Mutating a nanobody against a p24 family protein

The target is an Emp24/gp25L/p24 family protein from Strongyloidea, possibly a single domain of it, and the binder is a nanobody. Nothing here comes from a binding measurement: every structure and every effect is computed.

Target sequence: MHIHRTQGPDISPGEFFTIPIIVPEGKSLLWDFTTSGEIEFFIYRDKDERHLVYPRLRLVTAKLAEEGVLPNLPGGEYSLVFANRGTYFTTKLEYAITLV

Starting nanobody: EVQLQESGGGLVQAGGSLRLSCAASGSISRIYYAGWYRQAPGKQREVVAVIADGGDTSYVDSVKGRFTISRDNAKNTVYLQMNSLKPEDTAVYYCNVDLNYYPTESEWGKGTLVTVSS

This is the structural model for those sequences.
Amino acid sequence: MHIHRTQGPDISPGEFFTIPIIVPEGKSLLWDFTTSGEIEFFIYRDKDERHLVYPRLRLVTAKLAEEGVLPNLPGGEYSLVFANRGTYFTTKLEYAITLV
Amino acid sequence: EVQLQESGGGLVQAGGSLRLSCAASGSISRIYYAGWYRQAPGKQREVVAVIADGGDTSYVDSVKGRFTISRDNAKNTVYLQMNSLKPEDTAVYYCNVDLNYYPTESEWGKGTLVTVSS
């Protein structure tokens, strides 16, 4: 396996981790991540937190590998958000984000 | 409750350099990411550079290799080093930070004017 993931921070209950990335017009955004537990994942563009470009995905199991793509995007700032909506356990995150 | 103060703008000749600072004050536990944005007269505000909690950076193509975003977590301060400045870089520069409390909590600074003359 030659996929290299970055180790994200520990995400405590009620907290979140945001990865901002500037995407040039027409590029596609690819992600691949693994969590140790519960996480809610979504993406918004240009600080418009009320209008998601990728709807909220709630993952409730540990070690889930999750991958996806948003193709041919308008240029702008995209924010990939990982929120721990749980009550008790810290979630660990590993991720890879690619522009093509 | 969190206040942002940009500084370091001014008038500079093309080819010159400026270093912008954005100091955050108030009740701050953690800045999850920060960015610099600019708005030229008659144009919409656009993103220039962003830095994630882990230190990863991203830049708009027009500034790559010339601008460097950085942060000093001990001082709750974000910087933009701007080298090889061009007249096209003239704009009001704003900083924005995102805090560790839900994604809807973003703070904007008041802006600092950068004017690059030819």

Residues are numbered sequentially along each chain, without an antibody numbering scheme.

The starting design lies along the target strand that runs from Phe16 to Ile22. From CDR1, Tyr32 rests on target Phe16, and Tyr33 on Thr18 and Pro20. From CDR2, Val50, Ala52, Asp53 and Ser58 cover target Phe17 and Pro20 to Ile22. Framework Tyr37 hydrogen-bonds to target Lys47 and Glu77, while CDR3 reaches the loop carrying Lys47 and Glu49. Each mutant is made from, and compared with, the working design, meaning the best so far.

1. The S58G mutant is predicted to be strongly detrimental. Binder Ser58, in CDR2, lies against target Ile21 and Ile22 and hydrogen-bonds to the Ile22 backbone. With glycine, no reliable pose emerges, so there are no new contacts to inspect. Losing the hydroxyl and loosening the binder's backbone may both contribute.

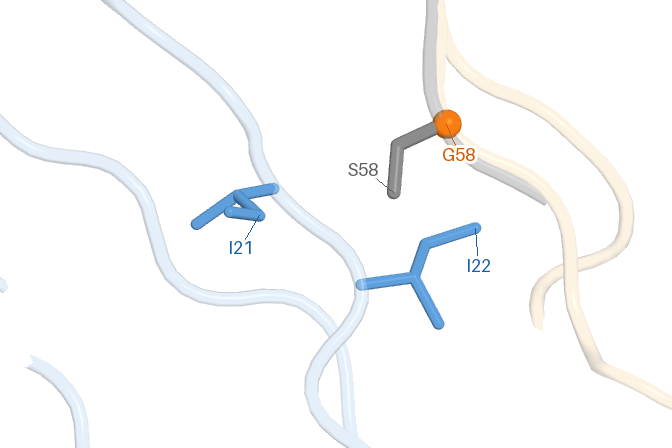
S58G laid onto the earlier pose near Ile21 and Ile22, with the old side chain gray, the new one orange and target residues blue. Here and below, any dashes link polar atoms that lie close in one sampled model; some don't hold up in repeat predictions, and the text doesn't count them.

2. Against the working design, S58A also computes as far worse, again without a trustworthy pose. Alanine is essentially serine without its hydroxyl and lacks glycine's flexibility. That points to the hydrogen bond with target Ile22 as the likelier loss in both mutants.

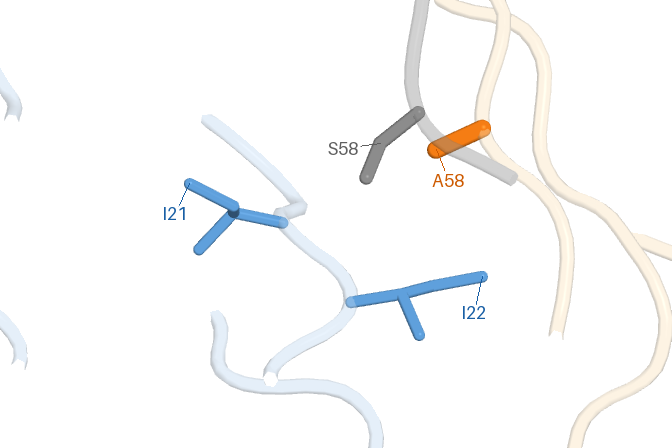
S58A beside target Ile21 and Ile22.

3. I read A52N as a large gain in predicted binding. Binder Ala52, in CDR2, only rests on target Pro20. Asparagine keeps that contact and adds a hydrogen bond to the Thr18 backbone, plausibly because its amide suits a strand's exposed backbone groups. Nearby, binder Tyr33 leaves Thr18 and gains a hydrogen bond to target Glu77. A52N joins the working design.

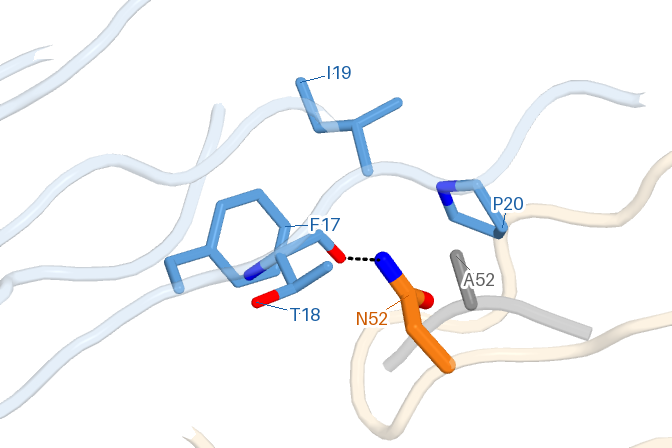
A52N with target Phe17, Thr18, Ile19 and Pro20.

4. The computed verdict on Y33R is beneficial. Binder Tyr33 touches target Pro20 and hydrogen-bonds to Glu77. Arginine still touches Pro20, forms a salt bridge with Glu77 and hydrogen-bonds to Tyr44 and Ser79. Its long, multi-donor side chain seems to suit this polar patch well enough to offset the like charge of target Lys47 nearby. Binder Tyr101 also gains contact with target Glu15. Y33R is carried forward.

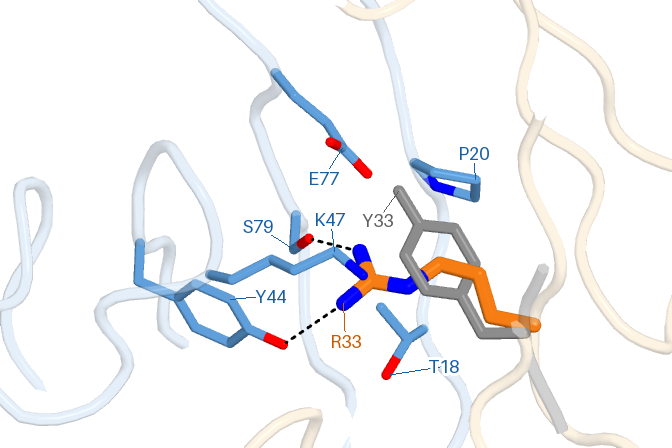
Y33R among target Pro20, Tyr44, Lys47, Glu77 and Ser79.

5. Set beside the working design, S58D is predicted to be worse. Aspartate keeps serine's contacts with target Ile21 and Ile22, including the backbone hydrogen bond, though binder Tyr102 comes off target Phe16. The local contacts do not explain the drop. One possibility is the cost of placing a charge against two hydrophobic side chains.

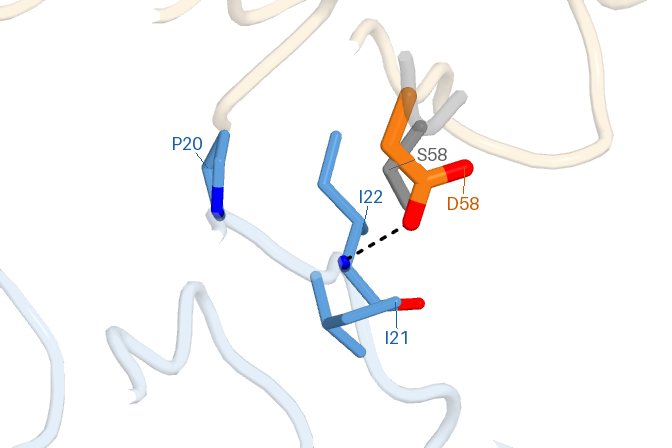
S58D beside target Pro20, Ile21 and Ile22.

6. P103G amounts to a large loss in modelled binding. In the working design, Pro103 of CDR3 sits against target Tyr44, Lys47 and Glu49, whereas glycine makes no lasting contact. Proline offers a compact ring and restricts the backbone, and glycine probably gives up both advantages.

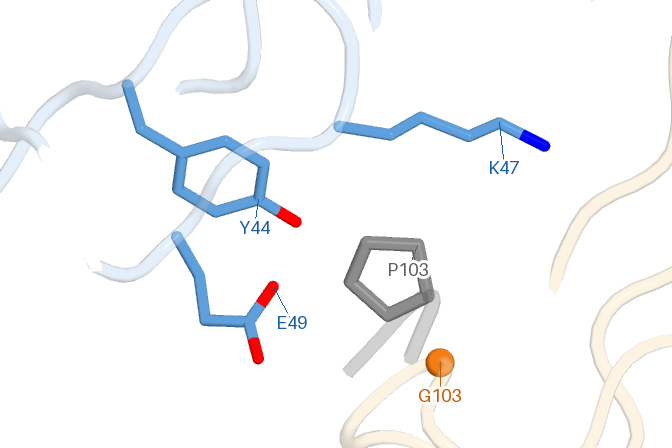
P103G near target Tyr44, Lys47 and Glu49.

7. The S58M mutant is predicted to be strongly detrimental. Methionine touches target Pro20 as well as Ile21 and Ile22, but lacks serine's backbone hydrogen bond. The pose moves: binder Asn96 gains packing on target Lys47, Asn52 leaves target Phe17, and Asp56 loses its hydrogen bond to target Tyr95. Extra hydrophobic contact apparently cannot replace a small polar anchor.

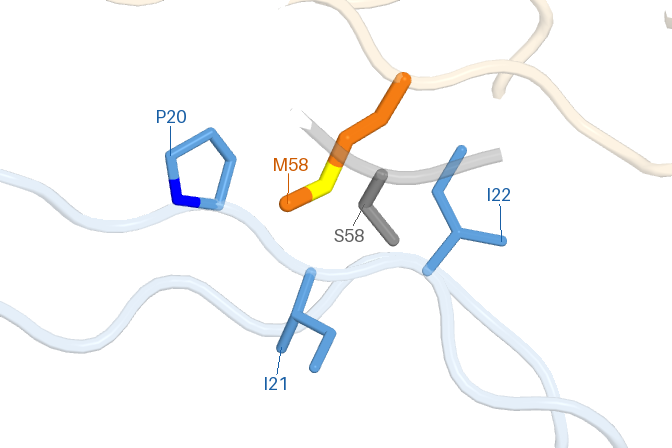
S58M beside target Pro20, Ile21 and Ile22.

8. Compared with the working design, Y102I computes as about equivalent. Binder Tyr102, in CDR3, lies on target Phe16, Phe42 and Glu49, while isoleucine only grazes Phe16. Neighbouring Tyr101 also loses target Glu15 and Phe16. That so much contact can go at little cost suggests that it contributes less than its extent implies. Tyr102 stays.

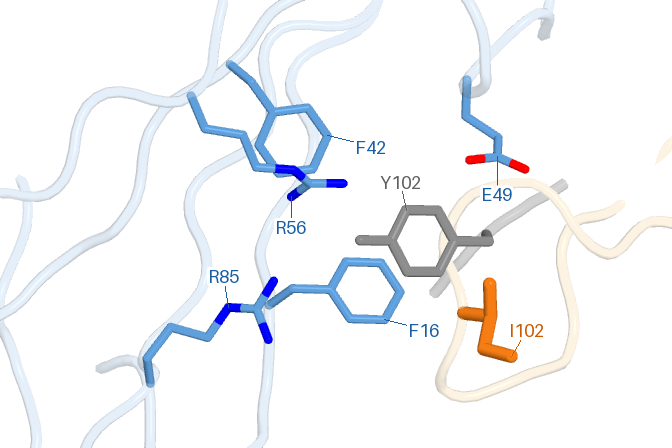
Y102I with target Phe16, Phe42, Glu49, Arg56 and Arg85.

9. I take P103I to be a large loss for predicted binding. Where proline meets target Tyr44, Lys47 and Glu49, isoleucine just brushes Glu49. The binder shifts, with Tyr101 leaving target Glu15 and Tyr102 leaving Phe16. Since neither glycine nor a larger hydrophobic residue substitutes, proline's particular shape and its hold on the loop probably matter.

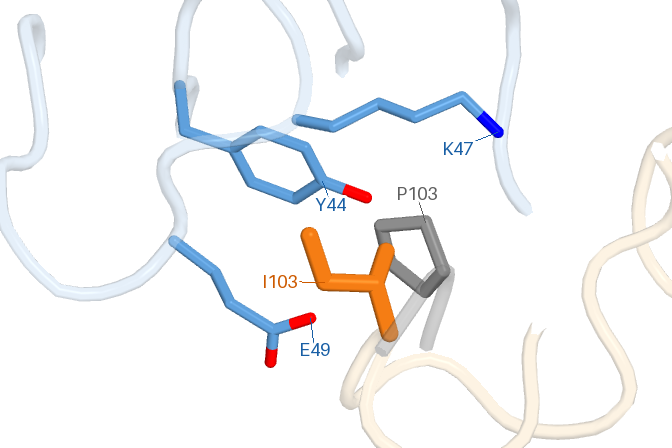
P103I near target Tyr44, Lys47 and Glu49.

10. The prediction for R33A is detrimental. Alanine holds no consistent contact with the target, so the salt bridge to Glu77, the hydrogen bonds to Tyr44 and Ser79 and the packing on Pro20 all disappear. Relief from the like charge of target Lys47 does not appear to compensate.

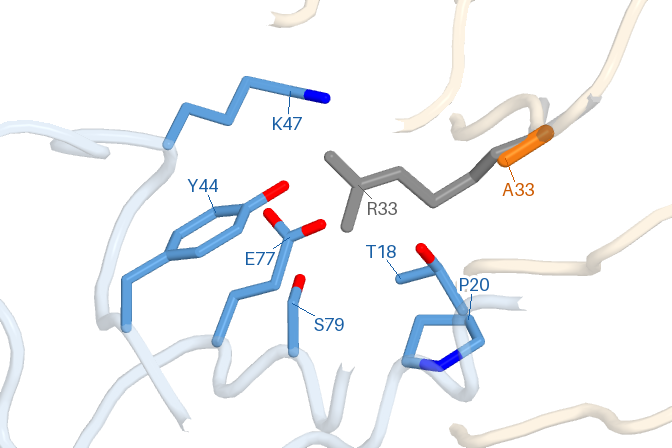
R33A with target Pro20, Tyr44, Lys47, Glu77 and Ser79.

11. Relative to the working design, V50K is predicted to be far worse. Binder Val50, in CDR2, nestles against target Pro20 and Ile22. The lysine mutant yields no dependable pose. Although target Glu77 is close, a long, charged side chain probably fits poorly into this hydrophobic spot.

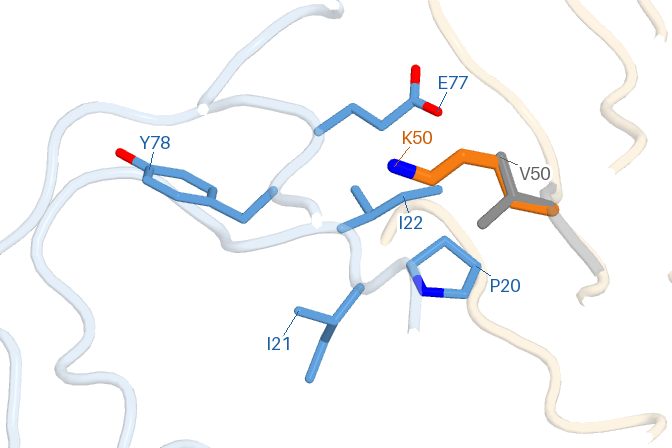
V50K laid onto the earlier pose near target Pro20, Ile22 and Glu77.

12. S58E comes out as a large loss for computed binding, with no convincing pose. Glutamate is only one methylene longer than aspartate, which kept serine's hydrogen bond to the target Ile22 backbone. The inference is that reach matters alongside polarity, and that glutamate brings both an unwelcome charge and too much length.

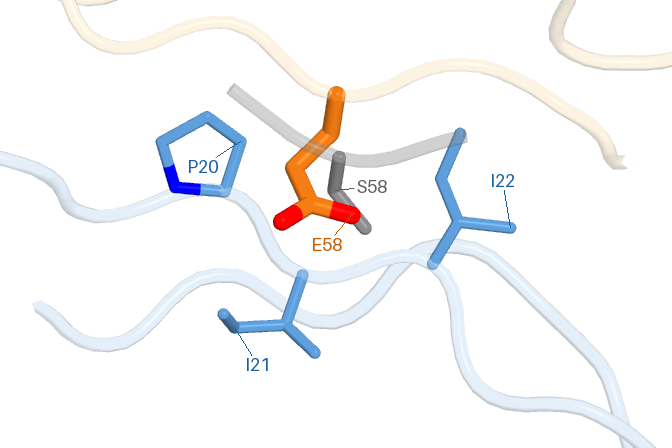
S58E beside target Pro20, Ile21 and Ile22.

13. The G54R mutant is predicted to be inconsequential. Binder Gly54, in CDR2, hardly reaches target Phe17, while arginine lies against both Phe17 and Pro9. Meanwhile, binder Asn52 loses Phe17 and Asp56 loses its hydrogen bond to target Tyr95. The gains and losses may simply cancel, and Gly54 stays.

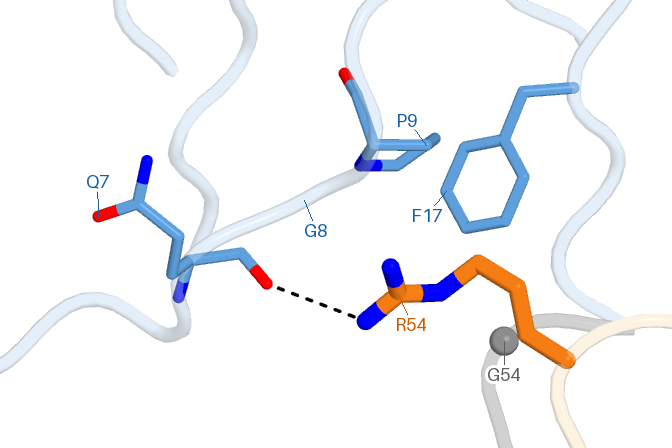
G54R with target Gln7, Gly8, Pro9 and Phe17.

14. Against the working design, T104H computes as better. Binder Thr104, in CDR3, by now only skims target Glu49, whereas His104 hydrogen-bonds to it through the binder's backbone. Threonine made such a bond in the starting design, so histidine may help by favoring a loop shape that restores it. No side-chain contact explains the gain. T104H enters the working design.

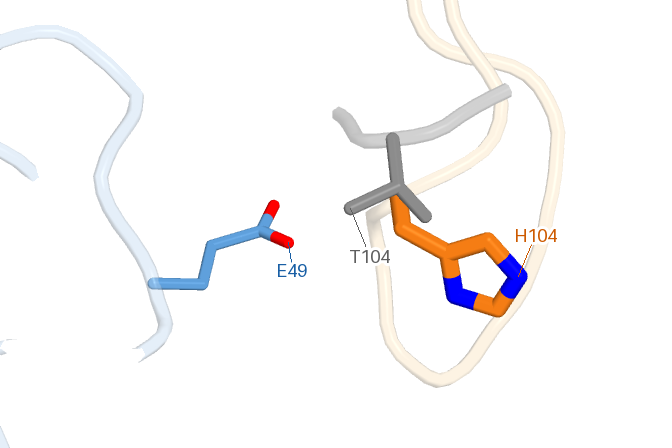
T104H beside target Glu49.

15. I read V50I as a large loss in predicted binding. Isoleucine keeps valine's contacts with target Pro20 and Ile22 and also reaches Glu77. However, binder Tyr37 loses its packing on Glu77, Asn52 on target Phe17, and Asp56 on target Tyr95. A single added carbon seems to crowd the neighbours. Together with the lysine mutant, this suggests that there is little room beyond valine.

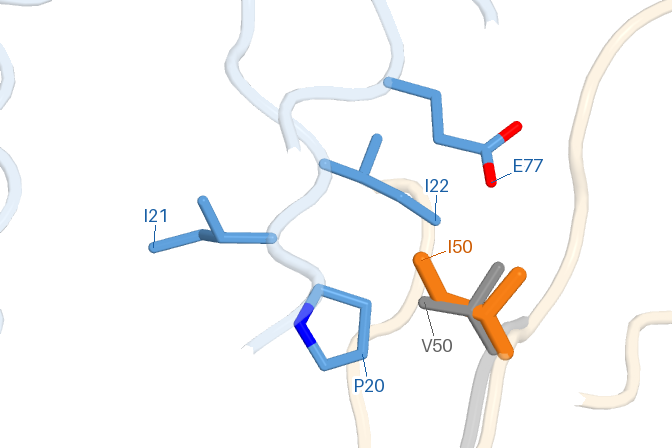
V50I with target Pro20, Ile21, Ile22 and Glu77.

16. The computed verdict on N96T is strongly detrimental. Binder Asn96, at the base of CDR3, hydrogen-bonds to target Lys47, and so does threonine. Binder Ser106 even adds a bond to Lys47, while Tyr37 loses its packing on target Glu77. These changes hardly account for so large a drop, though threonine's branched shape may disturb the surrounding residues.

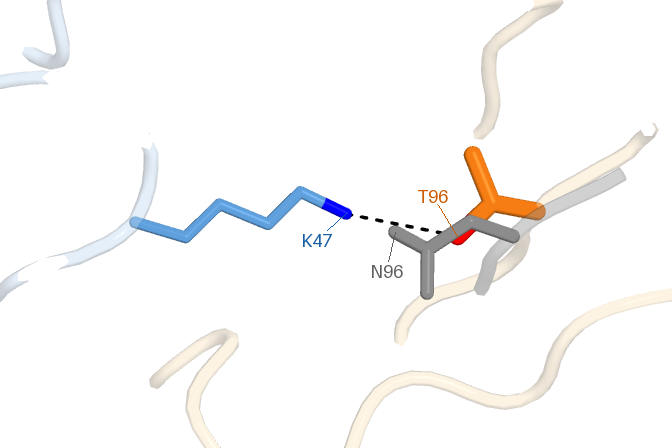
N96T beside target Lys47.

17. Compared with the working design, R33D is predicted to be far worse. Aspartate still touches target Pro20 and finds a hydrogen bond to Thr18, but gives up arginine's bonds to Tyr44 and Ser79. Binder Asn52 and Asp56 also lose their packing on target Phe17 and Tyr95. Aspartate is probably too short for the polar patch, and its charge may be repelled by target Glu77.

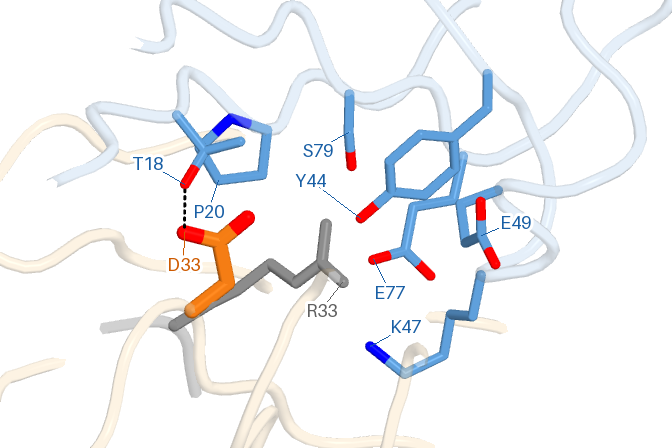
R33D with target Thr18, Pro20, Tyr44, Lys47, Glu77 and Ser79.

The best design overall carries A52N, Y33R and T104H. It is predicted to bind far better than the starting nanobody, and its interface is modelled with confidence.

Final nanobody: EVQLQESGGGLVQAGGSLRLSCAASGSISRIYRAGWYRQAPGKQREVVAVINDGGDTSYVDSVKGRFTISRDNAKNTVYLQMNSLKPEDTAVYYCNVDLNYYPHESEWGKGTLVTVSS

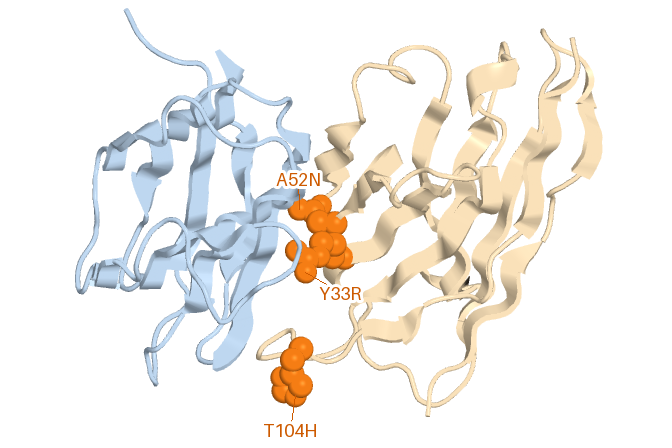
The whole final complex, with the target pale blue, the binder pale orange and the side chains that differ from the start as orange spheres.

Along the target strand from Phe16 to Ile22, the predictions favor compact side chains that pair backbone hydrogen bonding with a close fit. Binder position 52 does well with asparagine, bonding to target Thr18. Position 58 prefers serine, short and uncharged, bonding to target Ile22. Between them, position 50 wants a hydrophobic residue of valine's size against target Pro20 and Ile22.

The polar patch of target Tyr44, Glu77 and Ser79 favors a long hydrogen-bond donor, with arginine the best tried at binder position 33. Its salt bridge to Glu77 is absent from the final model, but the bonds to Tyr44 and Ser79 persist, and binder Tyr37 bonds to Glu77. At the target loop, the predictions favor binder Asn96 facing Lys47, which also pairs with binder Asp98, and Pro103 and His104 beside Glu49. Positions 54 and 102 each tolerate the one substitution tried.

The predictions argue against removing the hydroxyl or adding bulk or charge at position 58, enlarging position 50, putting a small or acidic residue at 33, replacing Pro103, and exchanging Asn96 for threonine. On this surface, an added contact is worth little in the models if it unsettles the contacts around it.